# Antibody Fv design against a HIRAN domain protein

The target was a HIRAN domain protein from unclassified Bacteroidales: MEIRRHFATFYVAGFTYYEGMDCFSELQIGTSLSFQPEQDNPYDPCAVAIYYKERKIGFVPKDYNSFISQLLLLGYSQLFEVKVNQIDGTEHPEQQVRVSVKLRTIEEFLLTQSIEKNNLKEMALNPTSNCK

The starting Fv, numbered sequentially along each chain: VH: EVQLQESGPSLVKPSQTLSLTCSVTGDSILRGFASWIRKFPGNKLEYMGYINFGGETEYHPSLKSRISITRDTSKNQYYLQLNSVTTEDTATYYCARKSGEYWGQGTSVTVSS VL: DIVLTQSPATLSVTPGDSVSLSCRASQSVGNSLHWYQQKSHESPRLLIKYVNRLESGIPSRFSGSGSGTDFTLSINSVETEDFGMYFCQQISGDPRTFGGGTKLEIK

Co-folded model of the target and the binder:
Amino acid sequence: MEIRRHFATFYVAGFTYYEGMDCFSELQIGTSLSFQPEQDNPYDPCAVAIYYKERKIGFVPKDYNSFISQLLLLGYSQLFEVKVNQIDGTEHPEQQVRVSVKLRTIEEFLLTQSIEKNNLKEMALNPTSNCK
Amino acid sequence: EVQLQESGPSLVKPSQTLSLTCSVTGDSILRGFASWIRKFPGNKLEYMGYINFGGETEYHPSLKSRISITRDTSKNQYYLQLNSVTTEDTATYYCARKSGEYWGQGTSVTVSS
Amino acid sequence: DIVLTQSPATLSVTPGDSVSLSCRASQSVGNSLHWYQQKSHESPRLLIKYVNRLESGIPSRFSGSGSGTDFTLSINSVETEDFGMYFCQQISGDPRTFGGGTKLEIK
Repeated sequence: MEIRRHFATFYVAGFTYYEGMDCFSELQIGTSLSFQPEQDNPYDPCAVAIYYKERKIGFVPKDYNSFISQLLLLGYSQLFEVKVNQIDGTEHPEQQVRVSVKLRTIEEFLLTQSIEKNNLKEMALNPTSNCK
Repeated sequence: EVQLQESGPSLVKPSQTLSLTCSVTGDSILRGFASWIRKFPGNKLEYMGYINFGGETEYHPSLKSRISITRDTSKNQYYLQLNSVTTEDTATYYCARKSGEYWGQGTSVTVSS
Repeated sequence: DIVLTQSPATLSVTPGDSVSLSCRASQSVGNSLHWYQQKSHESPRLLIKYVNRLESGIPSRFSGSGSGTDFTLSINSVETEDFGMYFCQQISGDPRTFGGGTKLEIK
């Protein structure tokens, strides 16, 4: 129990502008989500999209996205465990889905690192983001 | 423009492992969700599974015991491994990205002794 | 598994005809239903996402309708390049599944 797992809790930004409403009925508390950096986003080079399977449902809020983006680009995508922890279709469009972000345990992370080890070398040698 | 190309053996013997590669050009696979789909003789399509941006996988339940989808982001490639093949695994295998906006050309695999 | 049943299995038409292809789901898939075209010796091509949203570059003669369990792909004034296989796909449940296909062929 040496590692604190909870990292952040936030609402999915822009939930209603992408495919979120198309899959809203499939989302439940505990549903796993994934992050994808958008380095070519013309409005925010630190943008991190949130996906439900192959469906884009919004973004990580700007207050959280710089650190997450940098870790993703370094190949640490399997560090994050992203799950839905609140759903309310009656709320403001920007408050309909909230997620909990946790860090995987050291054992879980190291297991996935043996599969993804080449990512870290390639990303470290060829950084392409203006995100700080 | 994003392009995908499958490669691997066209003939595999029963009980062996089928190993296929999907090479991606025009975009980094760190930006994508990828899936493997196969088309059987008779034009039946089967969604075999996917790997998401975070490297997490989900497999068709009937294949779960013998399938593996992996990637090597330094080579910008996805891989399919299917163990213990039988003649029923004879199909054309495709890799696809996102919601199916990008498909590879497909590679035909025959399982025969 | 959610079974998608496409009918008819084969549809023979003359260029210029308007046609409708049916896809029926064994349980509700909401609007999580996509349509693909596959011509001979080609990879599948995504035509329509979410029942009725045409993909970029797809001609406006293609349209989709339906919800829940009953879905239709319509082609207004079939052109010679439209002949081939058409598949529906549901992405509401896992495993994701495809229909058995409808072959659109020249009469």

All structures and binding changes described here were predicted computationally, not measured.

## Trial 1: heavy R31N

Once heavy R31N was made, the binder was predicted to grip the target more loosely. The arginine had packed against target Q36, hydrogen-bonded to it through the backbone and formed a salt bridge with target D40. Losing that bridge may have mattered, but the variant could not be placed reliably. The starting Fv remained the working design.

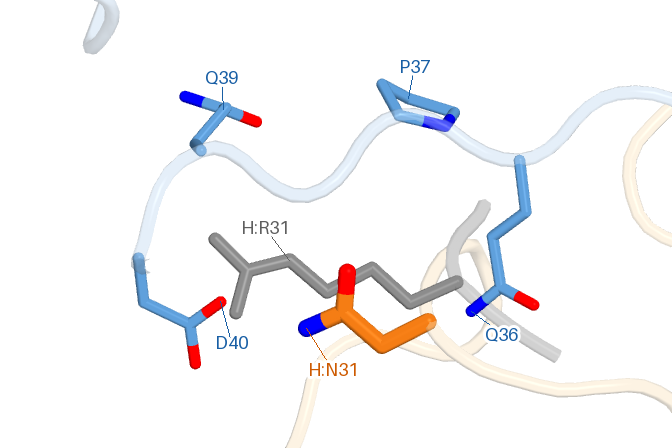
Heavy R31N overlaid on the earlier pose near target Q36 and D40, with the old side chain gray, the new one orange and target residues blue. In every panel, a dashed line is a polar contact in that particular model; the discussion ignores those that don't recur across predictions.

## Trial 2: heavy I29V/E101L, light I91L

With heavy I29V/E101L and light I91L, predicted binding went up, and all three were kept. Neither heavy position contacted the target steadily, and light L91 retained the backbone hydrogen bond to target R55 without isoleucine's packing. Elsewhere, heavy F33 gained packing against target Y51, heavy Y47 and Y50 engaged target E54, and light D94 lost its salt bridge to target K53. Light R96 no longer sat near the like charges of target K53 and R55. Reduced repulsion may have helped, though no single substitution could be credited.

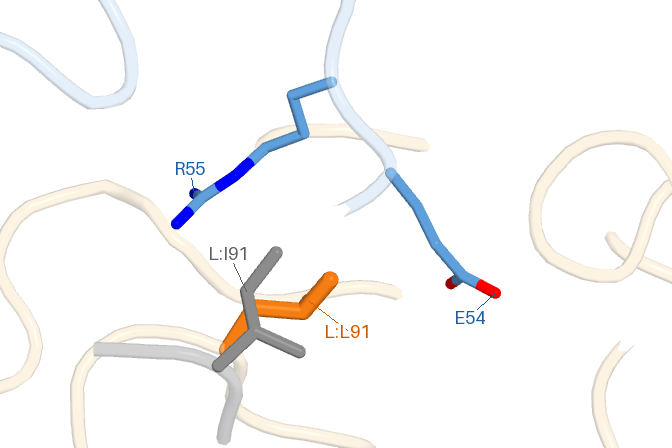
Light I91L beside target E54 and R55.

## Trial 3: heavy G54D

Heavy G54D greatly reduced modelled target engagement relative to the working design. This CDR-H2 glycine had made a backbone hydrogen bond to target Q78, and the variant had no dependable pose. A charged side chain may have been hard to accommodate so close to the target.

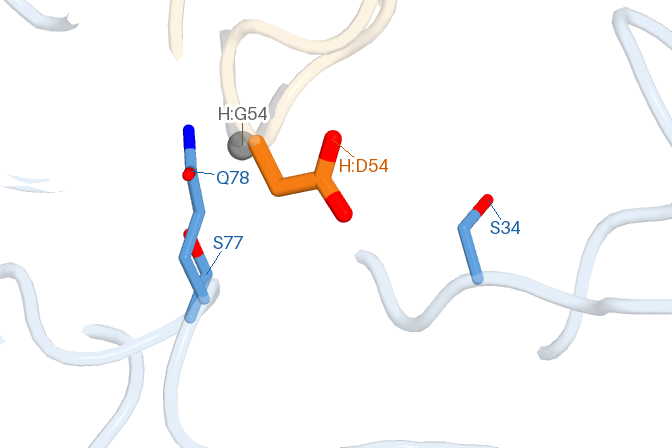
Heavy G54D overlaid on the earlier pose near target S34, S77 and Q78.

## Trial 4: heavy R31N

For heavy R31N, now made on the trial 2 design, the interface was predicted to bind better, and the substitution was kept. Here the arginine had offered only a backbone hydrogen bond to target Q36, with no salt bridge to lose, which may explain the reversal. Asparagine just grazed target Q36, P37 and D40, while neighboring heavy L30 gained a backbone hydrogen bond to target Q36.

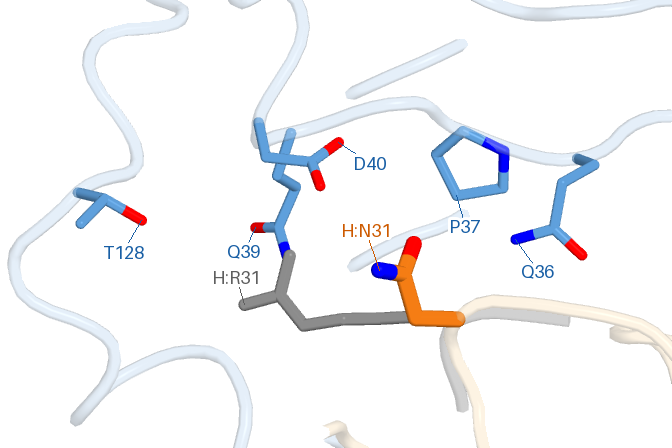
Heavy R31N beside target Q36, P37, Q39 and D40.

## Trial 5: heavy G32K, light L91R/S92R

Once heavy G32K and light L91R/S92R were made, the predicted grip was far looser. Heavy K32 only brushed target N119, but in CDR-L3, light R91 packed against target E19 and light R92 formed a salt bridge with target D22. The pose shifted, however, removing heavy-chain contacts with target Q36, K53 and E54 and bringing light D94 near the like charge of target E26. Those costs apparently outweighed the gains.

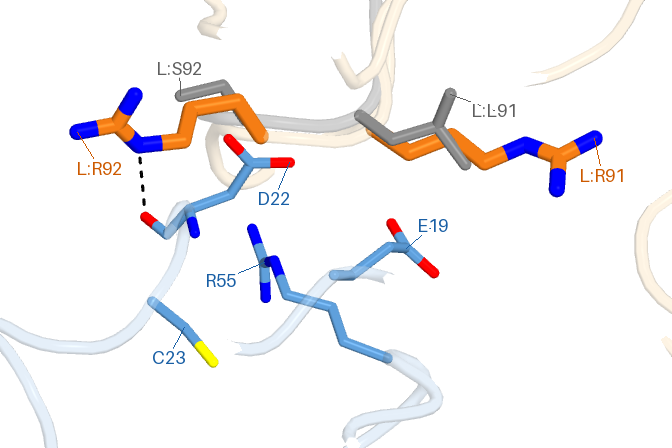
Light L91R/S92R near target E19, D22 and R55, with the old binder overlaid on the new pose.

## Trial 6: light L91F

With light L91F, computed binding fell sharply. Leucine had lightly touched target E26 and R55, whereas phenylalanine packed against R55, and light D94 regained its salt bridge to target K53. These added contacts did not explain the loss.

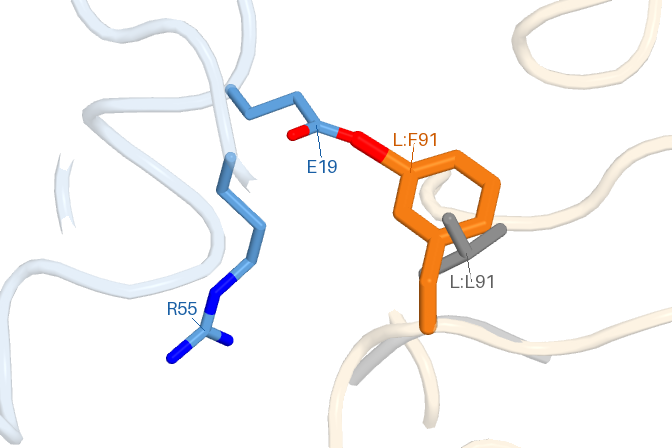
Light L91F near target E19 and R55, with the old binder overlaid on the new pose.

## Trial 7: heavy L30I/N31G/E58D

Heavy L30I/N31G/E58D left predicted engagement far below the working design's. In CDR-H1, heavy I30 packed against target E122 as well as M123 but lacked leucine's backbone hydrogen bond to target Q36. Heavy G31 lost asparagine's faint contacts, and heavy D58 skimmed target K53 as glutamate had. The missing hydrogen bond was a plausible cause, though not isolated.

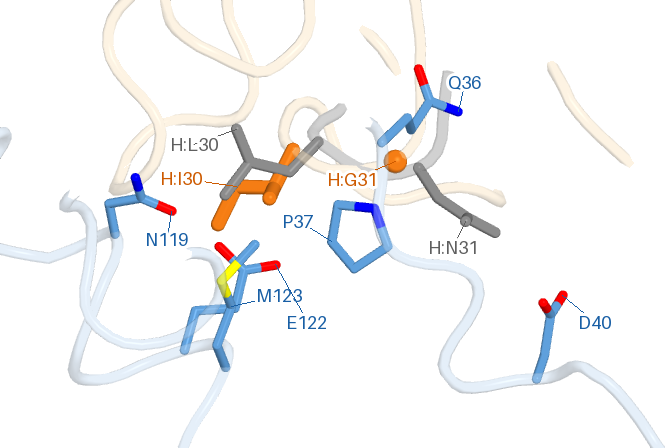
Heavy L30I/N31G beside target Q36, E122 and M123.

## Trial 8: heavy A34G, light P95Y

The variant with heavy A34G and light P95Y was predicted to bind better and became the working design. Neither position, in CDR-H1 and CDR-L3 respectively, touched the target steadily before or after. Heavy F33 lost its packing against target K53, and heavy S99 its hydrogen bond to the target E54 backbone, so the contacts left the gain unexplained.

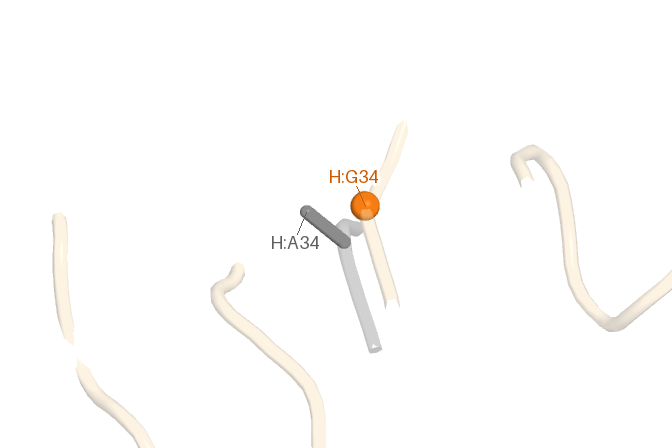
Heavy A34G, with no target residue close enough to draw.

## Trial 9: heavy G54P

Once heavy G54P was made, the binder was expected to grip about as tightly as the working design. Proline preserved the backbone hydrogen bond to target Q78 and added packing against target S34, while heavy F53 lost its packing against target M123. These changes may have offset each other, and glycine stayed.

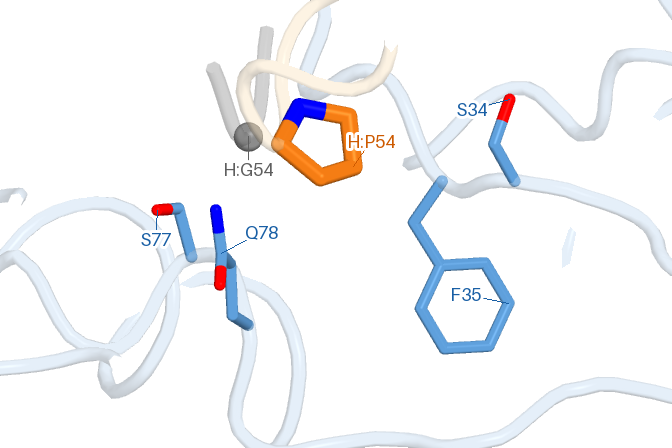
Heavy G54P beside target S34, S77 and Q78.

## Trial 10: heavy L30R/E56L, light S92G

With heavy L30R/E56L and light S92G, predicted binding dropped steeply, and no reliable pose emerged. Heavy L30 had bonded to target Q36 and packed against target M123, whereas heavy E56 and light S92 had made only glancing contacts. Putting a charge beside the nonpolar methionine was one possible cause.

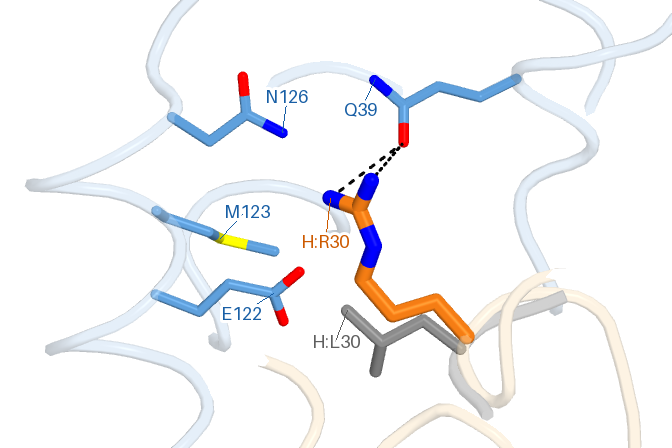
Heavy L30R beside target Q39, E122 and M123.

## Trial 11: heavy F53G

Heavy F53G severely reduced modelled engagement. This CDR-H2 ring had rested against target Q36, P37, L72, S77 and M123, and without it the binder's placement was uncertain. Glycine has no side chain to cover that partly hydrophobic patch, suggesting that the phenylalanine served as an anchor.

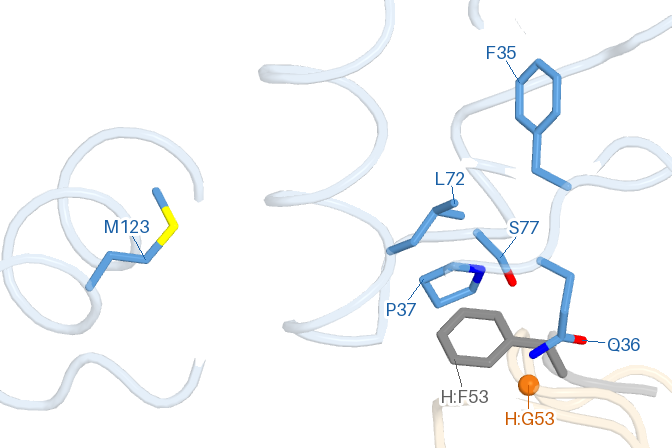
Heavy F53G among target Q36, P37, L72, S77 and M123.

## Trial 12: heavy N31S, light L91Y/R96H

For the variant with heavy N31S and light L91Y/R96H, the interface was predicted to bind worse. Heavy S31 remained peripheral. Light Y91 packed against target R55 but lost the backbone hydrogen bond, and light H96 replaced a salt bridge to target E54 with a hydrogen bond. Either light-chain change could have contributed, since a mostly neutral histidine complements glutamate less well than arginine does.

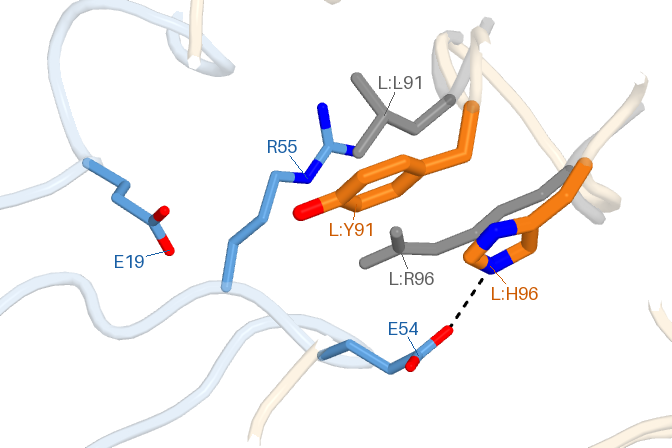
Light L91Y/R96H beside target E19, E54 and R55.

## Trial 13: heavy G55H, light Y50F

Once heavy G55H and light Y50F were made, the modelled grip loosened greatly. Lacking the hydroxyl, light F50 in CDR-L2 still packed against target E19 but lost the hydrogen bond to it, as well as packing against target D22. Heavy H55 gained a hydrogen bond to target N119, yet heavy F53 lost its packing against target Q36 and M123. Despite other new contacts, either disturbance might have been responsible.

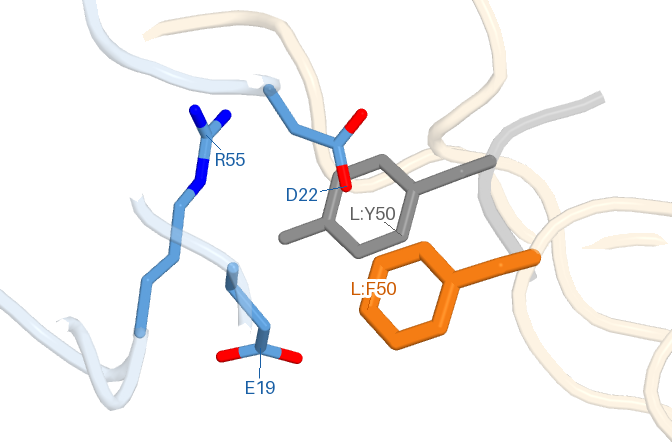
Light Y50F beside target E19, D22 and R55.

## Trial 14: heavy L30Y/N52L

With heavy L30Y/N52L, computed binding went far down, leaving no trustworthy pose. Heavy L30 had engaged target Q36 and M123, while heavy N52 in CDR-H2 had only grazed target S34. Tyrosine may have fitted the leucine's site poorly, or replacing asparagine may have disturbed the loop carrying heavy F53.

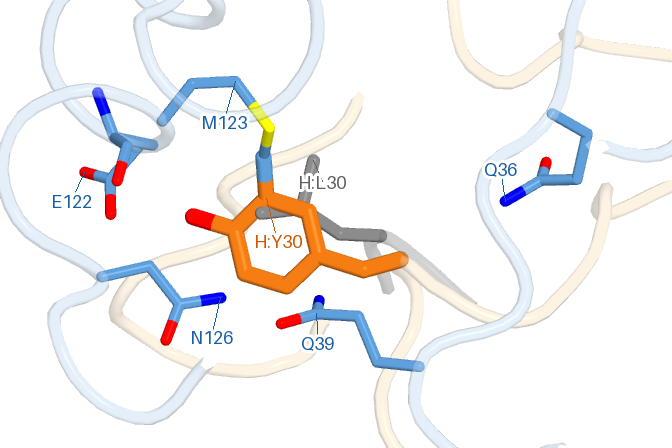
Heavy L30Y beside target Q36, E122 and M123.

## Trial 15: heavy Y50R/G54R

Heavy Y50R/G54R strongly reduced predicted engagement, and the complex could not be modelled with confidence. In CDR-H2, heavy Y50 had packed against target K53 and E54, and heavy G54 had bonded to target Q78. The first arginine might have repelled the lysine, while the second put charge where aspartate had already fared badly.

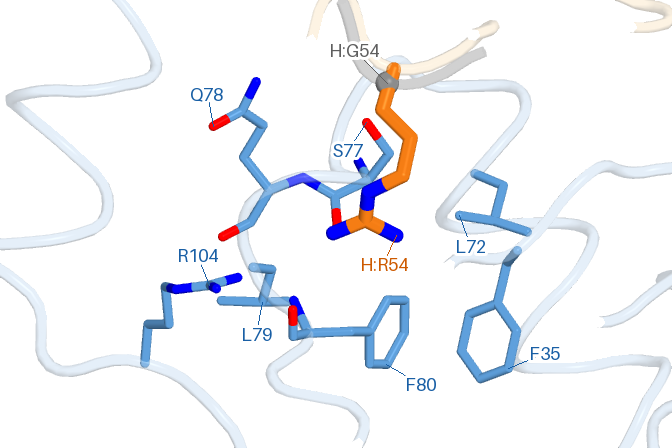
Heavy G54R overlaid on the earlier pose near target L72, Q78 and R104.

## Trial 16: heavy N31G

The heavy N31G variant was predicted to bind about as well as the working design, and asparagine stayed. It had brushed target Q36 and Q39, and glycine still brushed Q36. This tolerance pointed to heavy L30I or E58D as the problem in trial 7, although the background differed.

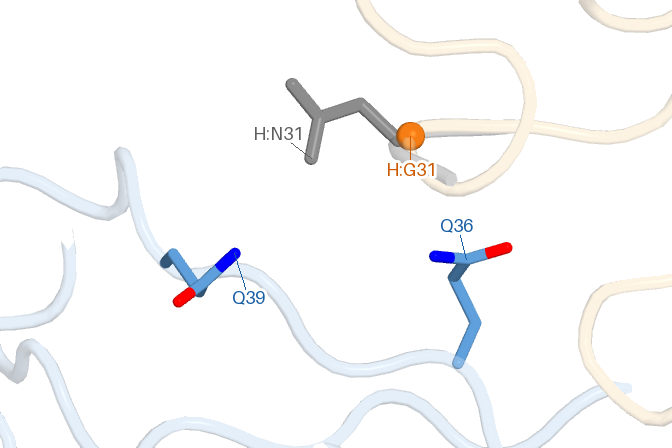
Heavy N31G beside target Q36 and Q39.

## Trial 17: heavy L30A, light G93R/D94Q

Once heavy L30A and light G93R/D94Q were made, the expected grip was much weaker, with no well-defined pose. Alanine shortened the side chain that had reached target M123. Light G93 had made backbone hydrogen bonds to target E26 and K53, and light D94 a salt bridge to K53 that neutral glutamine could not reproduce. Any of these changes could have hurt.

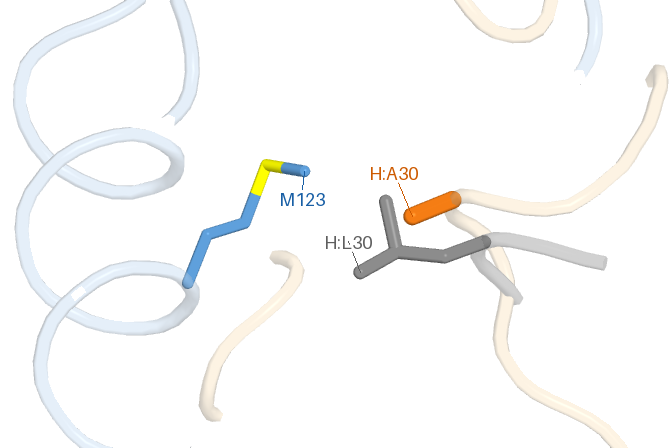
Heavy L30A overlaid on the earlier pose near target M123.

## The final design and what the target favored

The best design came from trial 8 and carried heavy I29V/R31N/A34G/E101L and light I91L/P95Y. Its interface was modelled confidently, and it was predicted to bind far better than the starting Fv.

Final sequence: VH: EVQLQESGPSLVKPSQTLSLTCSVTGDSVLNGFGSWIRKFPGNKLEYMGYINFGGETEYHPSLKSRISITRDTSKNQYYLQLNSVTTEDTATYYCARKSGLYWGQGTSVTVSS VL: DIVLTQSPATLSVTPGDSVSLSCRASQSVGNSLHWYQQKSHESPRLLIKYVNRLESGIPSRFSGSGSGTDFTLSINSVETEDFGMYFCQQLSGDYRTFGGGTKLEIK

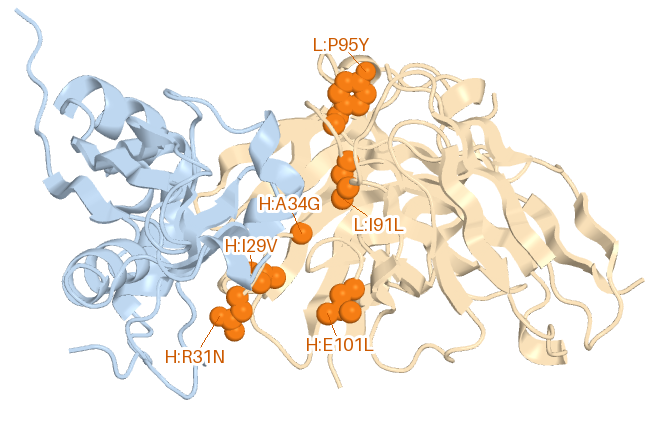
The final complex, with the target pale blue, the binder pale orange and side chains that differ from the start as orange spheres.

On the heavy chain, the predictions favored an aromatic F53 over the target patch around P37, L72 and M123, leucine at 30 beside target Q36 and M123, and glycine or proline at 54 for the backbone bond to target Q78. The rings of heavy F33, Y47 and Y50 packed around target Y51, K53 and E54.

On the light chain, they favored leucine at 91 against target R55, a hydrogen-bonding Y50 at target E19, and complementary charges: light D94 with target K53 and light R96 with target E54. Light K49 and R53 paired with target E19 and D22 but were never varied.

The clearest changes to avoid were removing the heavy F53 ring, placing aspartate at heavy 54 and placing phenylalanine at light 91. Most other preferences rested on combined substitutions and were less certain. Extra contacts alone did not ensure better predicted binding, and the favored residue at heavy 31 depended on the rest of the design.